Student: The target is the peptidase C51 domain-containing protein from Astrithrvirus.

Target sequence: MMHDKAAEYIGINAERKRGLMNYYNENCARFVKPSRRYYIKDGDNWCAMFTSVIANMYGLSPDQFPYEVSVGEQVKLARQMGIYTANMELAKPDDLIIFDWQGVNGWPDHVGFIKEIKNGVITTIEGNYKGTVGGRIIAMNSKFINGVIRL

Starting minibinder sequence: NLKELEEEFDRQLRAIISFYSDFEDAMMEMLKAVAKIKKSSSSSGDDDDDDRSSEARRLRARLNAMRDALDDAFQKEILELFREREERLARLQ

Here is the predicted structure of the unmutated complex.
């Protein structure tokens, strides 16, 4: 499962984080169309980069995964690919869970992998969670969930 | 027995989820209110616009910190409940 590969990175330090950024720039950025292509830098938000790195290591093609460094652009691409839904009843392990922590129907701002869905509670594996790779537990009915990208 | 244990944990889990959902509703309303303050606060001139923007940013930062604390509290409560369930399940074995 992709979330199992993501879990291998739980607790990484800054040096390992920079290694993931280098991986993205070398292996993933090329899949983003030239007008949107961006090489991630230290100090940037990196949750979408993390999902792209894990998907690439897992072997997903650009036809299967919305490679991006911006959460909002990743969701926009996922909508164009027909794999985004706001219906959380359709969510499954390995889907991407999308958050909008701003809470006012703004641009979505965080993303992670769904590890487990049980009893109305979602467990995640996320890049840039408290400065590292980690997981959160969130209610499936949370108002801060934007939706999922179905993979 | 096992059935009674699972029913008890389901009730506790639903209660926690419901309680924190009410907090989320309140947080959403406050975030909306802060957004309106940016649009309609202070009628003064140019310098007051900068002050109004700074005040709205400070309020949003406080709301964001409260939301992060809410997220952490929910996770702590859920983990504690799951740990208690595992302990009681082990004693049934």
């Amino acid at each position: 499962m992709m979330h199992d590969k993501a879990a291998e990175y739980i607790g990484i330090n800054a040096e390992r984080k920079r290694g993931l950024m280098n991986y993205y720039n070398e292996n993933c950025a090329r899949f983003v169309k030239p007008s949107r292509r961006y090489y991630i830098k230290d100090g940037d938000n990196w949750c979408a980069m993390f999902t792209s790195v894990i998907a690439n290591m897992y072997g997903l093609s650009p036809d299967q995964f919305p490679y991006e460094v911006s959460v909002g652009e990743q969701v926009k691409l996922a909508r164009q690919m027909g794999i985004y839904t706001a219906n959380m009843e359709l969510a499954k392990p390995d889907d991407l869970i999308i958050f909008d922590w701003q809470g006012v129907n703004g641009w979505p701002d965080h993303v992670g992998f769904i590890k487990e869905i049980k009893n109305g509670v979602i467990t995640t594996i996320e890049g840039n969670y408290k400065g590292t790779v980690g997981g959160r537990i969130i209610a499936m009915n949370s108002k801060f969930i934007n939706g999922v990208i179905r993979l | 027995n096992l059935k009674e244990l699972e029913e008890e944990f389901d009730r506790q889990l639903r209660a926690i989820i419901s309680f924190y959902s009410d907090f989320e509703d309140a947080m959403m309303e406050m975030l909306k209110a802060v957004a309106k303050i940016k649009k309609s606060s202070s009628s003064s001139g140019d310098d007051d616009d900068d002050d109004r923007s700074s005040e709205a940013r400070r309020l949003r930062a406080r709301l964001n910190a409260m939301r992060d604390a809410l997220d952490d509290a929910f996770q702590k409560e859920i983990l504690e409940l799951f740990r208690e369930r595992e302990e009681r399940l082990a004693r049934l074995q």

Tutor: All structures and changes in binding discussed here are computed predictions, unconfirmed by measurement.

Student: In the first round, the binder gets glutamate in place of Asp25, tryptophan in place of Asp71 and methionine in place of Gln75. What is the net effect on binding?

Tutor: A large predicted loss. Asp25 and Asp71 form salt bridges with the target's Lys143 and Arg136, and Gln75 hydrogen-bonds to the backbone of its Ile137. These links vanish as the binder adopts a different pose, with Trp71 against target residues Arg30 to Pro34, and Met75 against the target's Phe31 and Pro62. Bulky tryptophan may fit poorly at the original site, but its effect isn't isolated. The starting design remains our baseline.

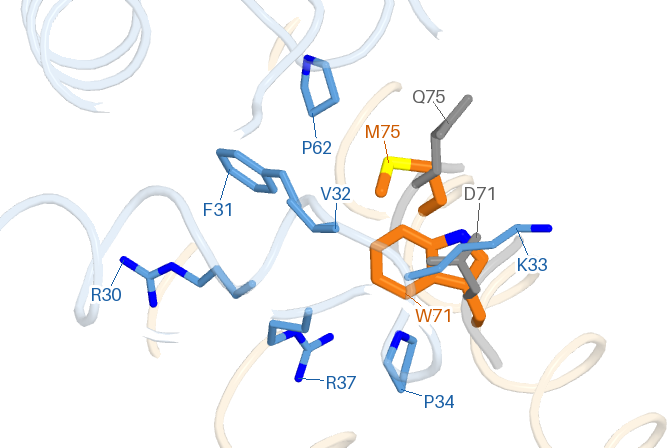
Tryptophan in place of Asp71 and methionine in place of Gln75 near target Arg30 to Pro34 and Pro62, with the old binder laid onto the new pose, old side chains gray, new ones orange and target residues blue. Here and below, any dashes link polar atoms that lie close in one sampled model; the text follows the consensus of the predictions, so the two can differ.

Student: Does lysine in place of Ser44, with glutamate in place of Asp71, improve recognition of the target?

Tutor: No, predicted recognition is about the same, so the baseline stays. Binder position 44 lies in a loop and makes no lasting contact either way. Glu71, on the second helix, keeps the salt bridge to target Arg136 and also rests against it, suggesting that either acid fits here.

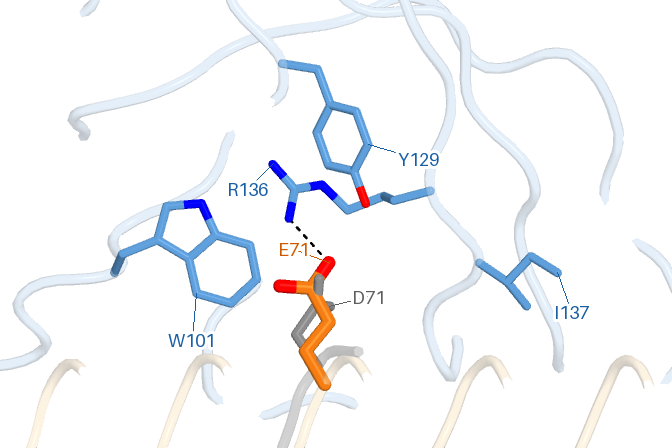
Glutamate in place of Asp71, beside target Tyr129 and Arg136.

Student: With serine in place of Glu24, phenylalanine in place of Met27 and leucine in place of Arg67, does the design bind less well than the baseline?

Tutor: Yes, far less well in the prediction. Glu24, on the first helix, hydrogen-bonds to the target's Ser142 and Lys143 backbone and lies against its Phe144. Ser24 only grazes that ring, and Phe27 loses Met27's faint contact with it. Leu67 still meets the ring but gives up Arg67's contact and backbone hydrogen bond with target Trp101. Binder Ser21 also loses its hydrogen bond to target Lys143. Stripping away these polar links probably explains the drop.

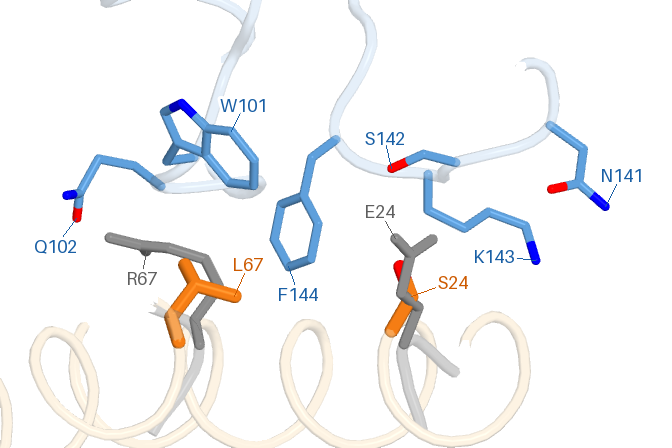
Serine in place of Glu24 and leucine in place of Arg67, with target Trp101, Ser142, Lys143 and Phe144.

Student: Should I consider glutamate in place of Asp25, methionine in place of Leu31 and methionine in place of Phe74 a downgrade?

Tutor: Yes, a predicted downgrade. Glu25 touches target Lys143 without the salt bridge, and position 31 shifts from the target's Phe144 to its Gln102. Phe74 spans Ile137, Ile138 and Ala139 on a target strand, whereas Met74 reaches only Ile138. A flexible chain may cover that nonpolar patch less well than a ring. A new hydrogen bond from binder Gln75 to target Tyr129 apparently fails to compensate.

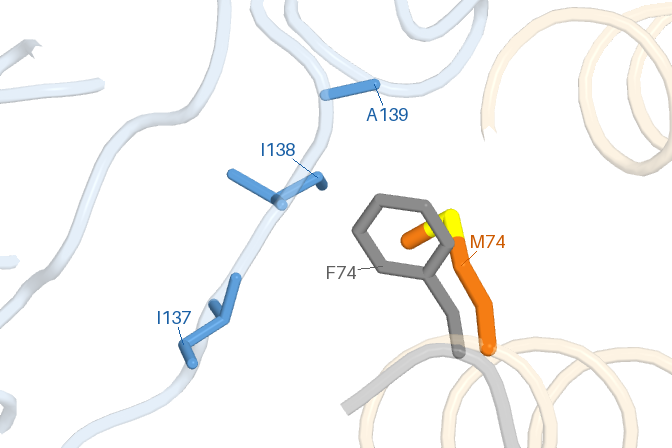
Methionine in place of Phe74, with target Ile137, Ile138 and Ala139.

Student: Gain, loss or no change from arginine in place of Asp25, glutamate in place of Leu31 and alanine in place of Asp72?

Tutor: A predicted loss. Arg25 puts a positive charge beside target Lys143, where aspartate offers attraction. Glu31 leaves the target's Phe144 for Gln102, and Ala72 drops a salt bridge to its Lys130. Binder Met28 also loses touch with target Gly103. Both poorer charge pairing and reduced nonpolar contact could contribute.

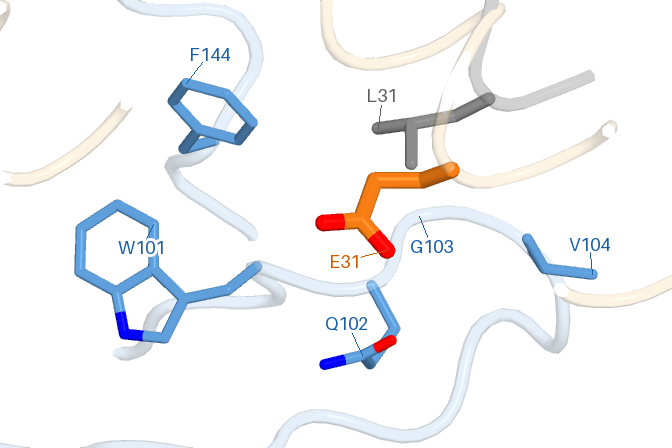
Glutamate in place of Leu31, near target Gln102, Gly103 and Phe144.

Student: What are leucine in place of Ile17 and histidine in place of Met28 likely to do to binding?

Tutor: They are expected to diminish it. Ile17 sits against target Ala139, while Leu17 only brushes that residue and Val121. His28 retains methionine's contacts with target Lys143 and Phe144 but not Gly103, and binder Ser21 loses its hydrogen bond to Lys143. The first helix seems less snugly seated, though either substitution could be responsible.

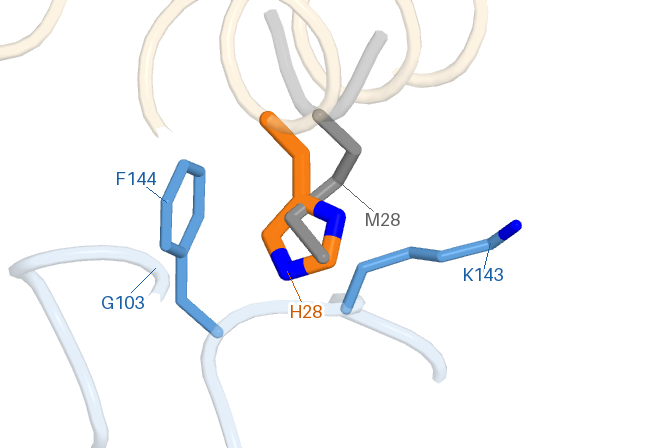
Histidine in place of Met28, with target Gly103, Lys143 and Phe144.

Student: What is the net effect of aspartate in place of Glu24 together with histidine in place of Met28?

Tutor: A net gain in predicted binding, and this becomes the baseline. Asp24 preserves glutamate's contacts with target Ser142, Lys143 and Phe144, and His28 now hydrogen-bonds to the Lys143 backbone. Since histidine lacks that bond in the previous round, the shorter acid may help it settle against this target loop.

Elsewhere, binder Lys32 and Ile78 gain contacts with target Gly103 and Val121, respectively. The improvement comes despite binder Arg85 approaching the like-charged target Lys118, and despite the binder losing its Ser21 hydrogen bond and Asp71 salt bridge.

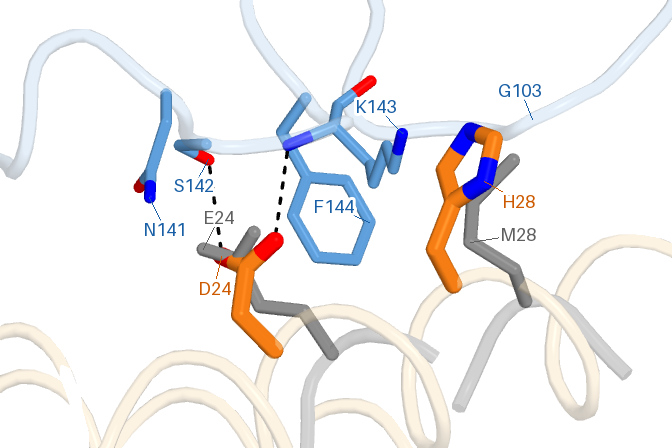
Aspartate in place of Glu24 and histidine in place of Met28, beside target Ser142, Lys143 and Phe144.

Student: Does recognition improve with glutamine in place of Ile17, asparagine in place of Ser21 and serine in place of Arg85?

Tutor: No, modelled recognition worsens. In this baseline Ile17 leans on target Val121, and Gln17 trades that for hydrogen bonds to the target backbone at Asn119 and Gly120. Position 21 skims target Asn141 either way. Ser85 removes the like-charge pairing, but binder Asp25 and Lys32 lose their contacts with target Lys143 and Gly103. Polar groups must shed water to pair, so the new bonds may not repay the lost packing.

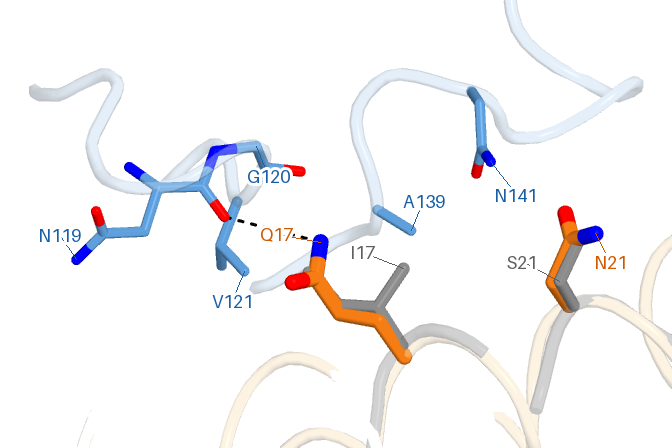
Glutamine in place of Ile17 and asparagine in place of Ser21, near target Asn119, Gly120, Val121 and Asn141.

Student: Does a variant with valine in place of Leu31, glutamate in place of Asp71 and alanine in place of Gln75 bind less well?

Tutor: No, it is predicted to bind better, and all three substitutions enter the baseline. Val31 keeps contact with target Phe144 and adds Gln102. Where Asp71 merely grazes target Trp101, Glu71 lies along the target's Arg136, forms a salt bridge with it and hydrogen-bonds to its Tyr129. Ala75 stays against target Ile137 without glutamine's backbone bond. Glutamate's reach plausibly helps, but it brings no gain in the second round, so context may matter.

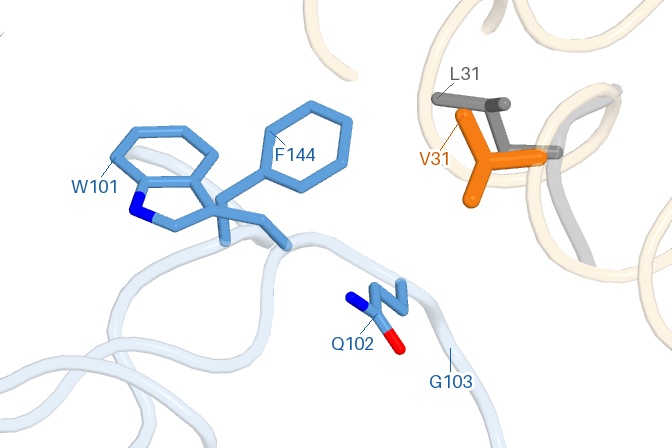
Valine in place of Leu31, with target Gln102 and Phe144.

Student: Would leucine in place of Met27 and leucine in place of Ser53 count as a downgrade?

Tutor: No, the prediction is essentially a lateral move, and neither is kept. Leu27 meets target Phe144 as methionine does, and binder position 53 stays out of contact. Binder Arg67 loses its hydrogen bond to the target's Trp101 backbone at little apparent cost.

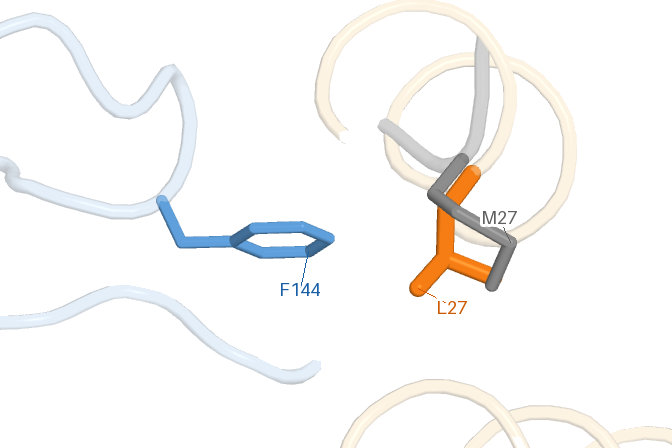
Leucine in place of Met27, beside target Phe144.

Student: Gain, loss or no change from serine in place of Arg14, serine in place of Asp25 and arginine in place of Glu55?

Tutor: Essentially no change in computed binding, so the baseline stands. Binder positions 14 and 55 have no stable target partner before or after. Ser25 gives up the salt bridge and hardly reaches target Lys143, suggesting that this bridge is dispensable here.

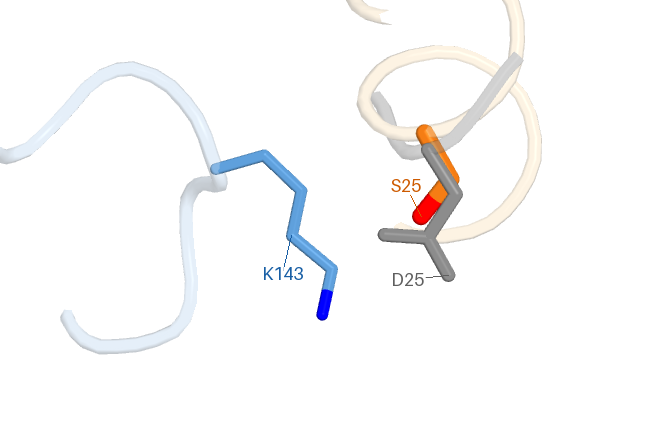
Serine in place of Asp25, beside target Lys143.

Student: What are leucine in place of Asp25 and tyrosine in place of Phe74 likely to do?

Tutor: Weaken binding, according to the prediction. Leu25 touches target Lys143 but cannot form the salt bridge, and Tyr74 covers the same target residues as phenylalanine. Since losing that bridge is tolerated with serine, the contacts don't fully explain this. Tyrosine's hydroxyl may be awkward on a nonpolar patch, or leucine may suit its charged neighbor poorly.

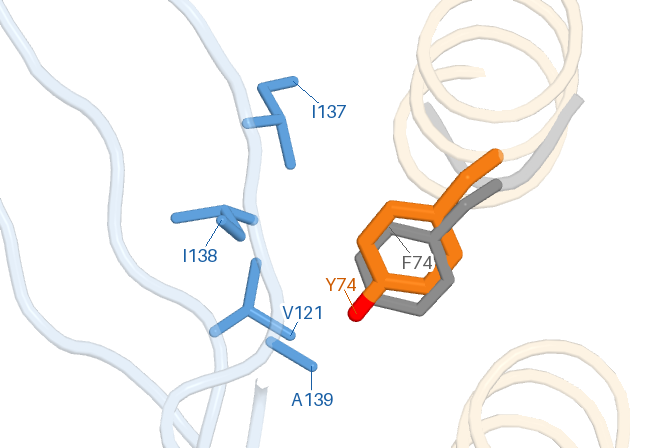
Tyrosine in place of Phe74, with target Val121, Ile137, Ile138 and Ala139.

Student: What is the net effect of serine in place of Arg14, leucine in place of Met27 and alanine in place of Arg57?

Tutor: No appreciable effect is predicted, and the baseline is unchanged. Binder positions 14 and 57 don't engage the target in either form. Leu27 again rests against target Phe144 while binder Arg67 loses its bond to the target backbone, supporting the idea that either nonpolar side chain serves at 27.

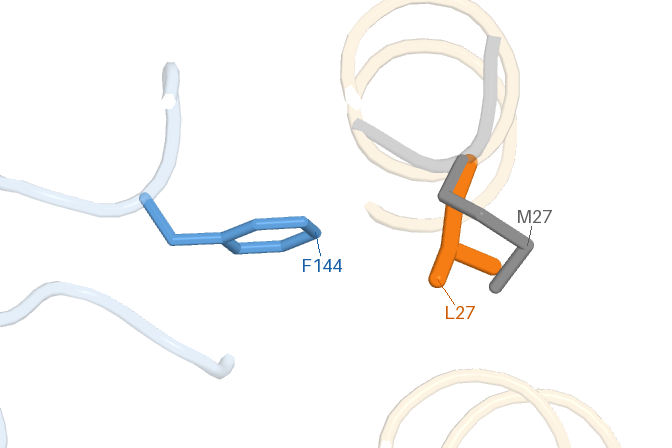
Leucine in place of Met27, shown with target Phe144.

Student: Do asparagine in place of Asp24 and isoleucine in place of Phe74 improve recognition?

Tutor: No, predicted recognition becomes much worse. Asn24 keeps aspartate's contacts, but Ile74 loses hold of the target strand. Binder Asp25 loses its salt bridge, and binder Glu71 loses its bond to target Tyr129 and its close fit against Arg136, although binder Leu13 gains contact with target Val121. The missing ring is the likelier cause, as isoleucine is shorter, but removing the charge at 24 may also matter.

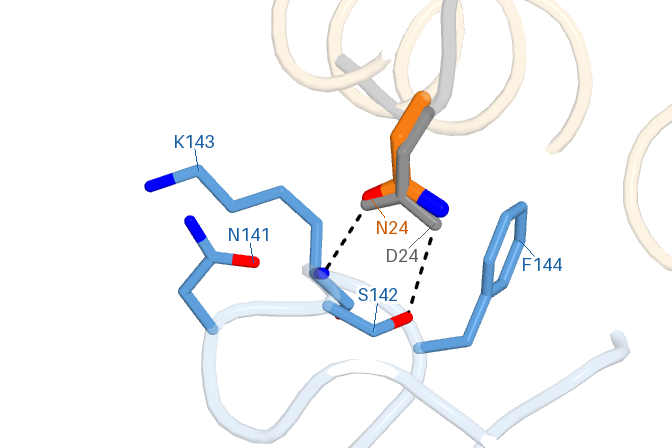
Asparagine in place of Asp24, near target Ser142, Lys143 and Phe144.

Student: Is binding weaker with phenylalanine in place of Leu13, alanine in place of Glu71 and tyrosine in place of Phe74?

Tutor: Yes, it is modelled as weaker. Phe13 contacts target Asn119 just as leucine does, and Tyr74 retains the strand contacts. Ala71, however, loses everything glutamate makes with target Tyr129 and Arg136. That is the most visible explanation, though tyrosine may contribute.

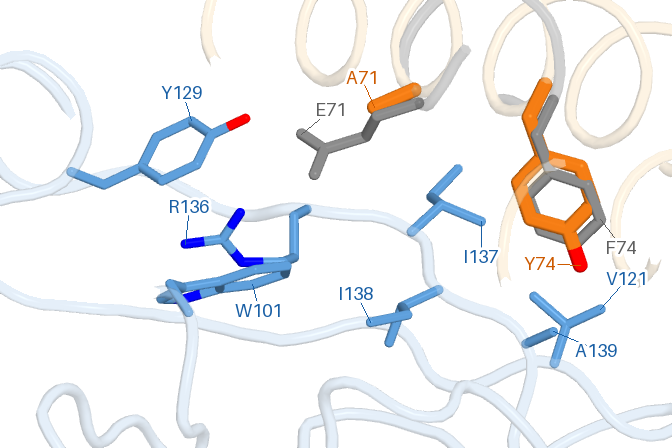
Tyrosine in place of Phe74 and alanine in place of Glu71, with target Tyr129 and Arg136 to Ala139.

Student: What is valine in place of Ile17, with tyrosine in place of Phe74, likely to do to binding?

Tutor: It is expected to reduce it. The smaller Val17 only skims target Val121, Ala139 and Asn141, where isoleucine rests against Val121. Tyr74 again keeps its contacts. Every variant carrying this tyrosine fares worse, which casts suspicion on the hydroxyl, but it never appears alone.

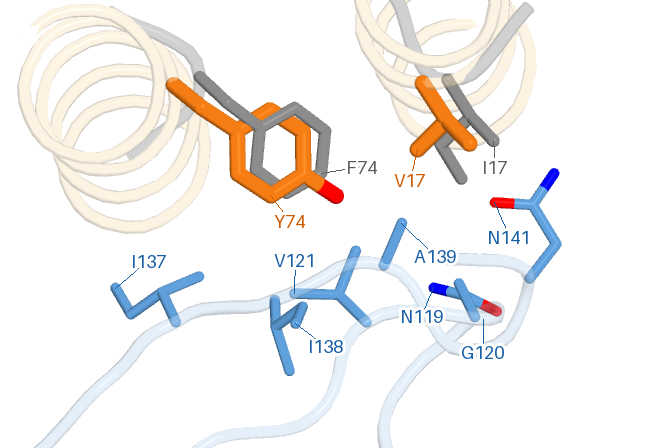
Tyrosine in place of Phe74 and valine in place of Ile17, near target Val121, Ile137 to Ala139 and Asn141.

Student: Which design comes out best overall?

Tutor: The one from the ninth round, which has a confidently modelled interface and is predicted to bind better than the start. It carries aspartate in place of Glu24, histidine in place of Met28, valine in place of Leu31, glutamate in place of Asp71 and alanine in place of Gln75.

Final sequence: NLKELEEEFDRQLRAIISFYSDFDDAMHEMVKAVAKIKKSSSSSGDDDDDDRSSEARRLRARLNAMRDALEDAFAKEILELFREREERLARLQ

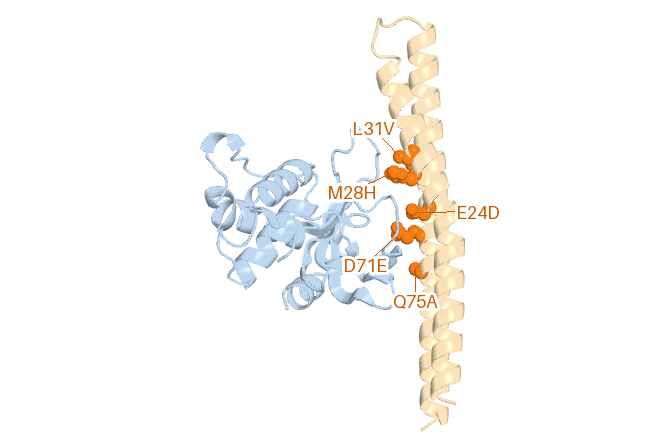
The whole final complex, with the target pale blue, the binder pale orange and side chains that differ from the start as orange spheres.

Student: So what does this target want from a binder?

Tutor: The predictions favor covering two neighboring surfaces. At the target loop from Ser142 to Phe144, they favor hydrogen bonds from binder Asp24 and His28, with nonpolar side chains at 27 and 31 and binder Arg67 gathered around Phe144. Along the target strand from Arg136 to Ala139, they favor phenylalanine at binder position 74, glutamate at 71 reaching Arg136 and Tyr129, and nonpolar residues at 75, 78 and 79 against Ile137. Binder Ile17 extends that packing to target Val121.

Serine at binder position 25 and leucine at 27 appear tolerated. The predictions discourage replacing the binder's Phe74 or Ile17, or using serine at 24, arginine at 25, glutamate at 31, or tryptophan or alanine at 71. Each of those warnings is an inference from substitutions made in combination.